The surface this binder covers, on a DUF3601 domain-containing protein from Sphingobacteriales, is a set of strands and their adjoining loops. Isoleucine, leucine and tyrosine side chains offer nonpolar contact, while several acidic residues and a few basic ones offer partners for salt bridges.

Target sequence: MDHETPLMHEAKAWIKRKNGTGEIIRIVQEYQPGDKIKCFKLYTAFEDDADYLGRILFDTENYWIYDGEILTVDEQEQLAQFIINHAERV

The binder is a helical miniprotein of 72 residues that meets this surface with its first and third helices.

Starting sequence: NEEEVLRRIGRELYFRLLSFYLENGDLDEEEINREFERIVDEVIDEYPDYEDDIYRLYRRFRAYYERRKARQ

Structure prediction before any mutation:
């Protein structure tokens, strides 16, 4: 385990979708220590049918860009805030 | 497939634009915009069938850039 390539770190966040339902989103860390851009890939949390929802890219001051087509601004903000609040643990 | 290509384009485009801006935000705005446009043109040259998509992605980056500038 310790001799493999760096492991992708991931977390799960609950968000409220546009249709009012809650959904768990899998957030997969896609950057190395020291990178100035912190990239997180986003997926639905279901094992066999995980859908790619895009990426959120953070700059060094926690401004972010959503690289994707599916999530609404409110959904993006929920995920970005989760990531900001949990970055040390992710 | 087309979705995978768009995913690769977005990763390349945003990383290049954002990396440049974070290292060179002190430059005057004309120089910054010229380099943004150069990067966009290079990505279009790599993926010519996706020119419209690349401009759509770039507009999203422009919105980020304007928000970042306004908050400084």
């Amino acid at each position: 385990m310790d001799h493999e390539t760096p492991l992708m770190h991931e977390a799960k966040a609950w968000i409220k979708r546009k249709n009012g339902t809650g959904e768990i989103i899998r957030i997969v860390q896609e950057y190395q220590p020291g990178d100035k851009i912190k990239c997180f890939k986003l997926y639905t949390a279901f094992e066999d049918d995980a859908d790619y929802l895009g990426r959120i890219l953070f700059d060094t001051e926690n401004y972010w860009i959503y690289d994707g087509e599916i999530l609404t601004v409110d959904e993006q903000e929920q995920l970005a805030q989760f990531i900001i609040n949990h970055a040390e643990r992710v | 497939n087309e979705e995978e290509v768009l995913r690769r384009i977005g990763r390349e485009l945003y990383f290049r634009l954002l990396s440049f801006y974070l290292e060179n935000g002190d430059l005057d705005e004309e120089e910054i915009n010229r380099e943004f446009e150069r990067i966009v043109d290079e990505v279009i040259d790599e993926y010519p069938d996706y020119e419209d998509d690349i401009y759509r992605l770039y507009r999203r980056f422009r919105a980020y850039y304007e928000r970042r500038k306004a908050r400084q």

Nothing here is measured in a laboratory: the structures and the effects on binding are all computed predictions. Each candidate carries mutations in the binder and is compared with the template, the best design up to that point.

The first candidate, p.Gly10Lys, adds a long cationic side chain in helix 1, where glycine only grazes target Asp67. It is predicted to weaken binding greatly, and no reliable bound arrangement emerges. Lysine might seem a natural partner for the aspartate, but the helix may lie too close to leave it room.

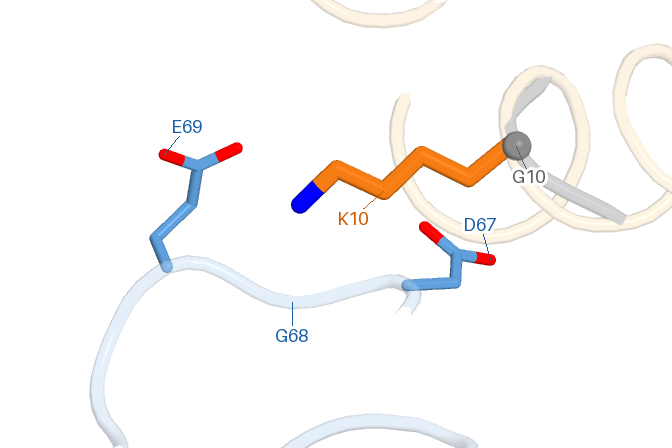
The p.Gly10Lys site overlaid on the template pose, with the old residue gray, the new one orange and target Asp67, Gly68 and Glu69 blue. Throughout, dashed lines are the polar contacts of just the one model drawn; some don't hold up in repeat predictions, and the text doesn't count them.

Binder Arg7, also in helix 1, rests against target Tyr52 and makes a backbone hydrogen bond to target Arg55. The mutation p.Arg7Phe is expected to hurt badly. The docking becomes uncertain, suggesting that a rigid ring cannot replace a flexible chain with a polar tip.

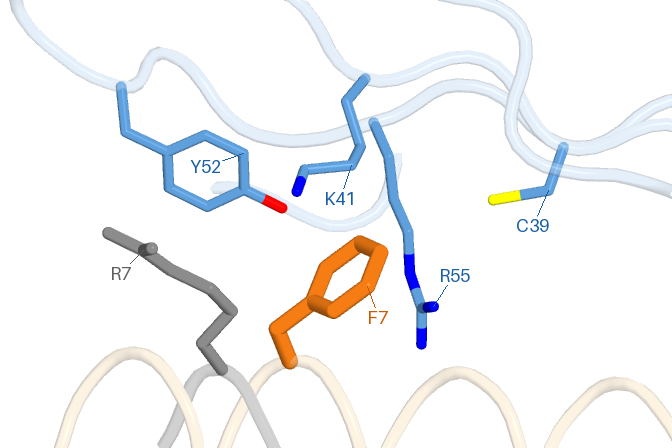
The p.Arg7Phe site with target Cys39, Lys41, Tyr52 and Arg55.

The next candidate combines p.Arg11Glu and p.Glu23Ala in helix 1 with p.Arg60Lys and p.Phe61Tyr in helix 3. Binder Arg11 lies against the like-charged target Arg55, and Glu23 pairs with target Lys36. Binder Arg60 bonds to the target's Gly68 backbone and Glu69 side chain, while Phe61 touches target Ile65. Predicted binding is much weaker, with no dependable complex, and the blame cannot be assigned to any one mutation.

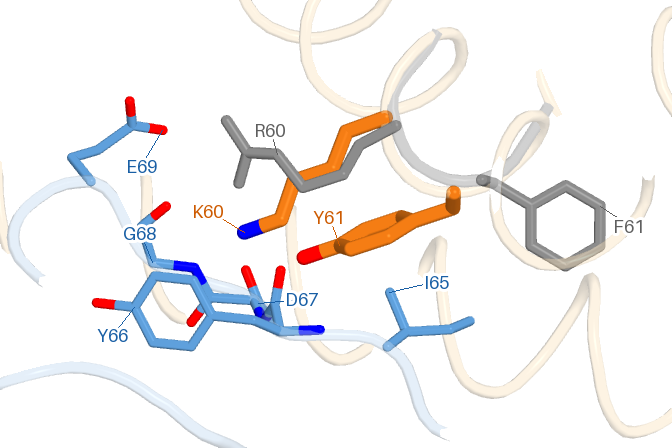
The p.Arg60Lys and p.Phe61Tyr sites overlaid on the template pose, with target Ile65 through Glu69.

With p.Arg7Gly, the side chain that leans on target Tyr52 is removed altogether. This is expected to hurt severely. The binder finds no settled position, perhaps because glycine both surrenders the contact and loosens the helix.

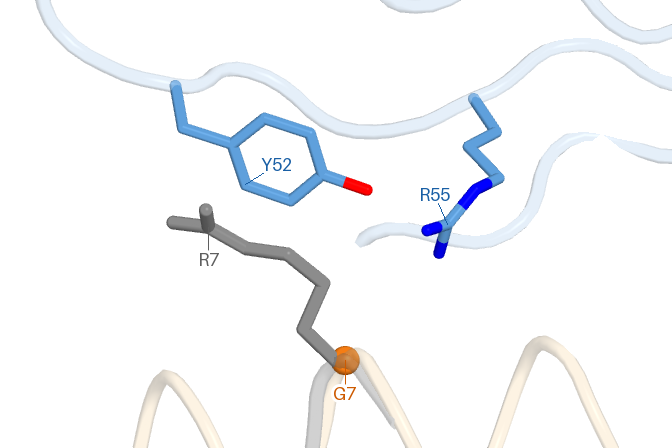
An overlay of p.Arg7Gly on the template pose, beside target Tyr52 and Arg55.

The mutation p.Arg7Gln puts a shorter, neutral, polar chain in place of the same arginine beside target Tyr52. It is predicted to weaken binding, though less than phenylalanine or glycine. Placement is again uncertain, but glutamine may preserve part of arginine's flexible, polar character.

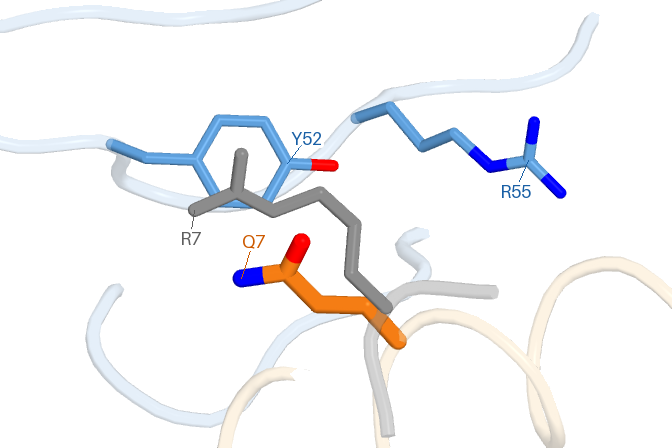
The p.Arg7Gln site with target Tyr52 and Arg55.

In helix 1, p.Tyr14Arg replaces a ring lying across target Ile65 and Asp67. A large loss of binding is predicted, and the complex is poorly defined. Any attraction to the aspartate probably fails to repay the loss of a flat cover for the isoleucine.

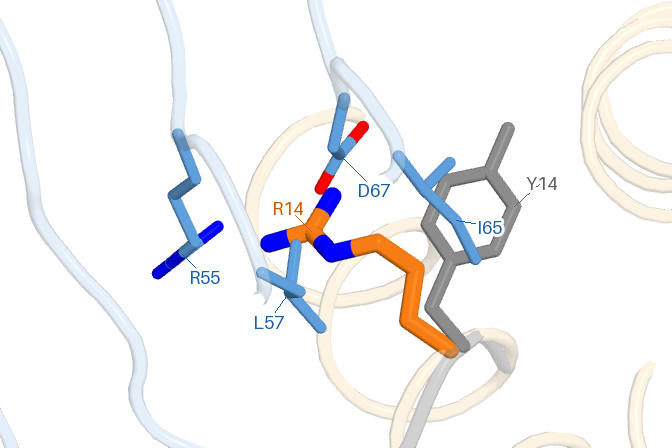
An overlay of p.Tyr14Arg on the template pose, with target Arg55, Leu57, Ile65 and Asp67.

Another candidate joins p.Gly10Lys, p.Arg11Tyr, p.Tyr14Phe and p.Arg60Leu, altering residues that face target Arg55, Ile65 and Asp67 through Glu69. It is expected to hurt greatly and yields no trustworthy arrangement. The lysine, already harmful alone, could suffice to explain this, so little is learned about the other three.

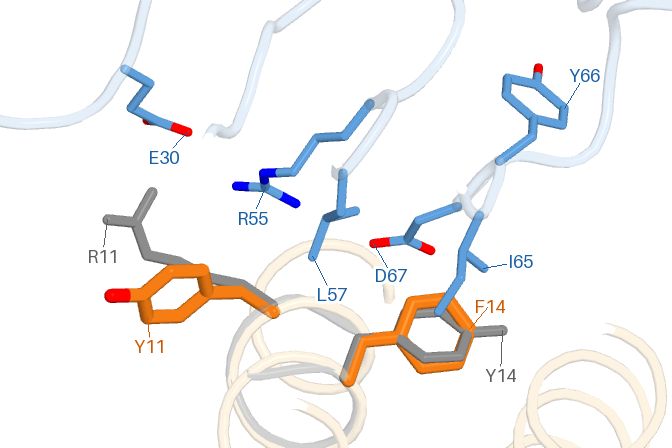
The p.Tyr14Phe and p.Arg11Tyr sites overlaid on the template pose, with target residues including Arg55, Leu57, Ile65 and Asp67.

In helix 3, p.Phe61Leu exchanges the ring touching target Ile65 for a smaller nonpolar group. It is predicted to weaken binding sharply. With no clear complex to inspect, one can only infer that size and shape matter here as well as hydrophobicity.

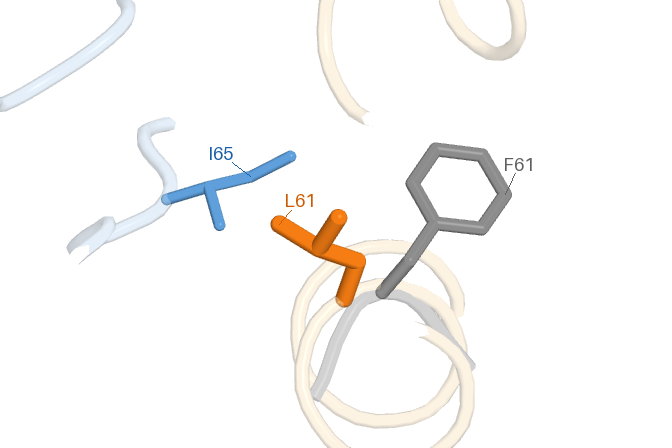
An overlay of p.Phe61Leu on the template pose, beside target Ile65.

Next door, p.Arg60His shortens the residue that reaches the target's Gly68 backbone and Glu69 carboxylate. This is expected to hurt considerably, and the docking is unresolved. Histidine, mostly uncharged, probably cannot span the distance or supply the same pairing.

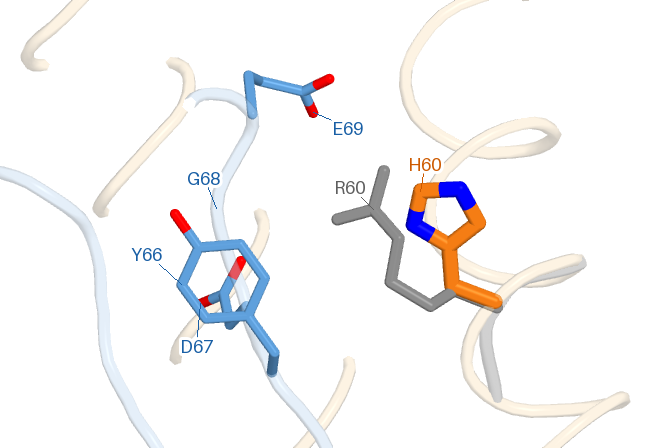
An overlay of p.Arg60His on the template pose, with target Tyr66 through Glu69.

Near the end of helix 3, p.Arg71Asn changes a residue resting on target Tyr63. It is predicted to strengthen binding greatly, and this candidate becomes the template. Asparagine keeps the contact and adds a hydrogen bond to the tyrosine, a plausible source of the gain. Helix 1 also adjusts: binder Tyr14 gains target Leu57, binder Phe15 loses target Cys39 and Leu57, and binder Arg11 approaches the like-charged target Lys41.

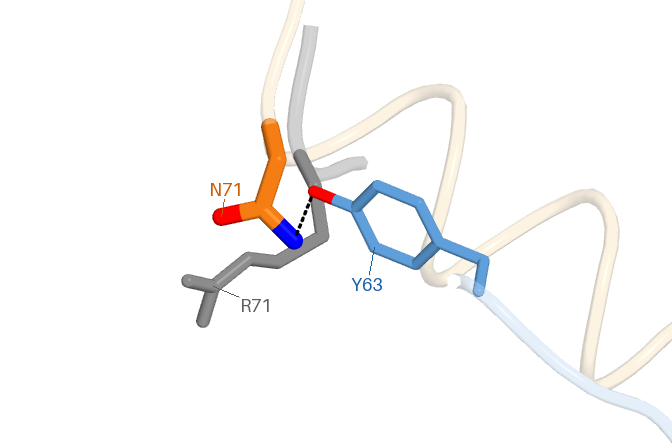
The p.Arg71Asn site with target Tyr63.

The mutation p.Arg62Met alters a helix 3 residue with no lasting target contact. It is expected to hurt badly. Methionine makes no steady contact either, but binder Tyr14 leaves target Leu57, binder Arg60 loses its salt bridge to target Glu69, and binder Arg11 withdraws from target Lys41. The effect appears indirect, possibly through the binder's own fold.

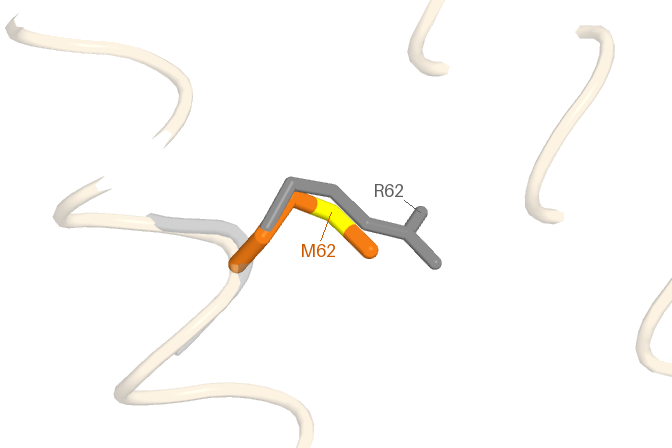
The p.Arg62Met site, with no target residue near enough to draw.

In helix 1, p.Glu23Asp shortens the acid that lies against target Lys36 and pairs with it. Predicted binding is essentially unchanged, and the template stays. Aspartate keeps the salt bridge without the packing, suggesting that the extra length adds little.

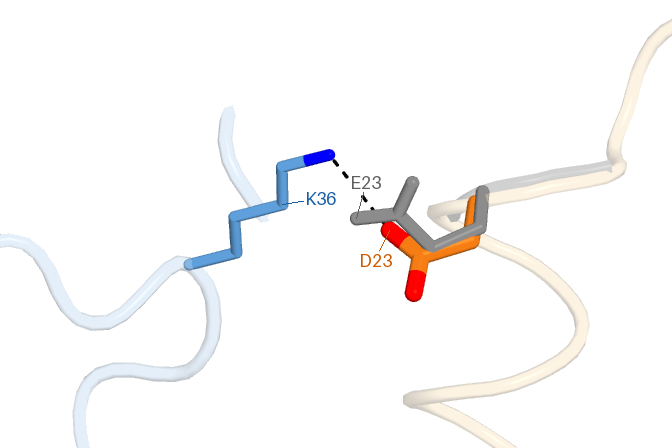
The p.Glu23Asp site with target Lys36.

The mutation p.Arg7Trp places a bulky aromatic group where arginine meets target Tyr52. It is predicted to weaken binding markedly, leaving no convincing complex. As with phenylalanine, a neighboring tyrosine seems insufficient to make this a site for a ring.

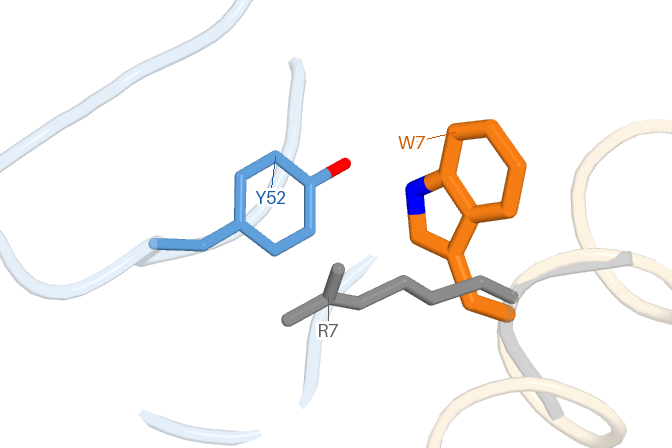
An overlay of p.Arg7Trp on the template pose, beside target Tyr52.

Binder Tyr14 now covers target Leu57, Ile65 and Asp67, and p.Tyr14His gives it a smaller, more polar ring. This is expected to hurt severely. The binder's position becomes doubtful; histidine, like arginine, probably covers the two aliphatic side chains poorly.

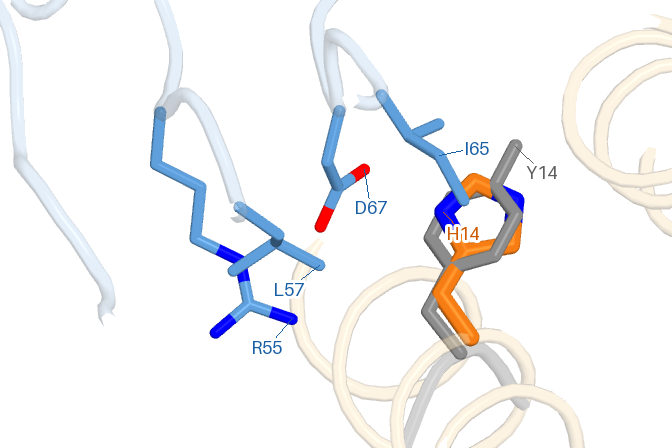
An overlay of p.Tyr14His on the template pose, with target Arg55, Leu57, Ile65 and Asp67.

The binder's own Leu57, in helix 3, only brushes target Glu69. The mutation p.Leu57Lys is expected to help and is carried forward. Lysine forms a salt bridge with target Asp67, and binder Arg7 regains its backbone hydrogen bond to target Arg55. A positive charge likely suits this acidic stretch better than a hydrocarbon does.

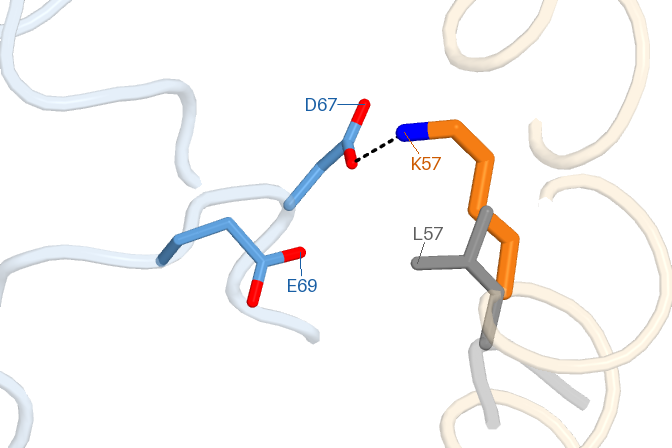
The p.Leu57Lys site with target Asp67 and Glu69.

On its own, p.Arg11Glu reverses the charge lying against target Arg55. It is predicted to leave binding about the same and is not kept. Glutamate touches the arginine without forming a salt bridge. Among other shifts, target Glu69 trades binder Arg60 for binder Lys57, so relief from repulsion may be offset elsewhere.

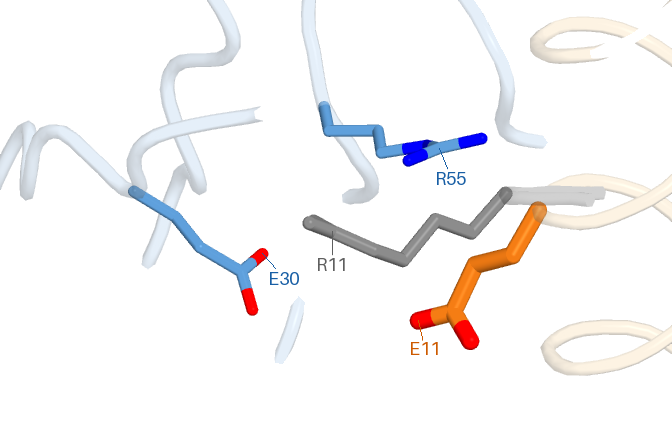
The p.Arg11Glu site with target Glu30 and Arg55.

A further candidate carries p.Phe15Pro, p.Leu18Phe, p.Arg60Phe and p.Phe61Tyr. The original nonpolar residues together cover target Ile37, Leu57 and Ile65, while the arginine touches target Ile65, bonds to the target backbone at Tyr66 and Gly68, and pairs with target Glu69. The set is predicted to weaken binding drastically, with no credible docking. Proline may disrupt helix 1 and phenylalanine cannot make arginine's bonds, but neither effect is isolated.

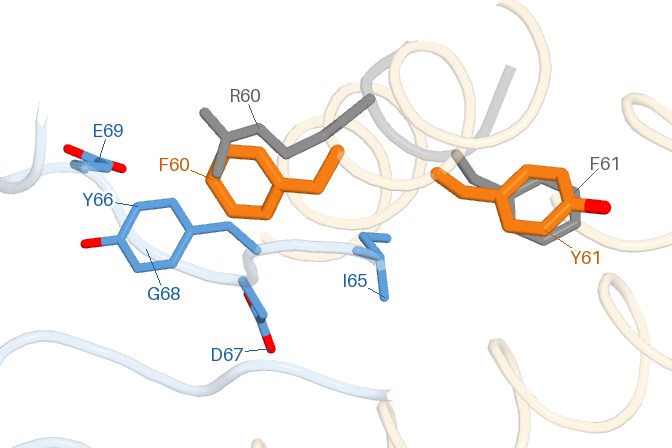
The p.Arg60Phe and p.Phe61Tyr sites with target Ile65 through Glu69.

The next combination is p.Glu4Leu, p.Arg11Glu, p.Glu23Asp and p.Glu46Lys. Binder Glu4 in helix 1 and Glu46 in helix 2 have no regular target partner; Arg11 adjoins target Arg55, and Glu23 now only skims target Lys36. Together the mutations are expected to help, and all four enter the template. Binder Asp23 pairs with target Lys36 and Glu11 rests on target Arg55, while Leu4 and Lys46 remain without partners.

Elsewhere, the backbone bond to target Arg55 passes from binder Arg7 to Gly10, and target Glu69 switches from binder Arg60 to Lys57. Binder Leu22 gains target Lys36, and binder Phe15 loses target Ile37. Both interface mutations are neutral alone on earlier templates, so the gain may reflect their combination or the two outlying changes.

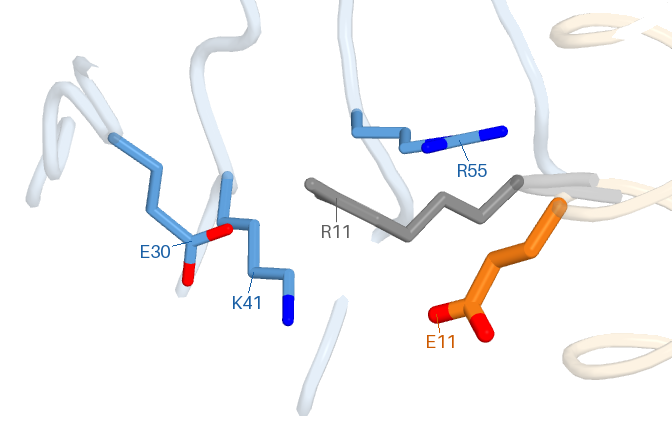
The p.Arg11Glu site in this combination, with target Glu30, Lys41 and Arg55.

In helix 2, p.Asp41Ser removes a charge that has no persistent contact with the target. It is expected to make little difference and is not adopted. Serine also stays out of the interface, which probably explains the indifference.

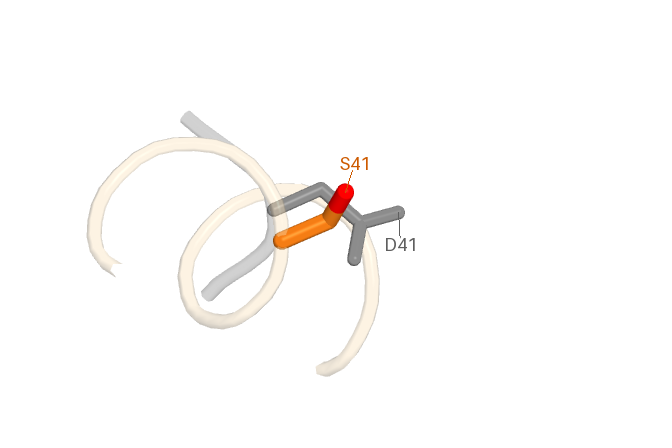
The p.Asp41Ser site, with no target residue within drawing range.

The best design thus carries p.Glu4Leu, p.Arg11Glu, p.Glu23Asp, p.Glu46Lys, p.Leu57Lys and p.Arg71Asn. It is predicted to bind far better than the starting design, with a confidently modelled interface.

Final sequence: NEELVLRRIGEELYFRLLSFYLDNGDLDEEEINREFERIVDEVIDKYPDYEDDIYRKYRRFRAYYERRKANQ

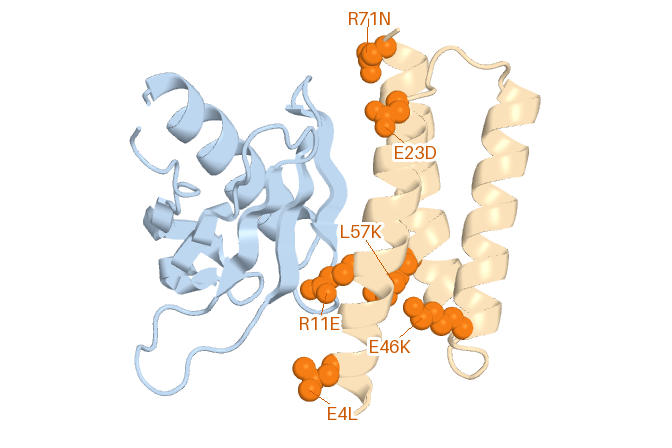
The whole final complex, with the target pale blue, the binder pale orange and the mutated side chains as orange spheres.

The predictions favor a binder that covers target Ile37, Leu57 and Ile65 with aromatic and aliphatic side chains, here Tyr14, Leu18, Phe61 and Tyr64. Around these they favor matched charges: binder Arg56 and Lys57 at the target's Asp67 to Glu69 stretch, binder Arg68 at target Asp59 and Glu61, and an acid at position 23 for target Lys36. Binder Arg60 and Arg67 hydrogen-bond to the target backbone, and a short amide at position 71 suits target Tyr63. Support for binder positions 56, 64, 67 and 68 comes from modelled contacts only, since none is mutated.

The predictions also favor keeping binder Arg7, Gly10 and even the noncontacting Arg62, while position 11 accepts either charge. They disfavor rings or shorter chains at position 7, lysine at 10, arginine or histidine at 14, histidine at 60 and leucine at 61.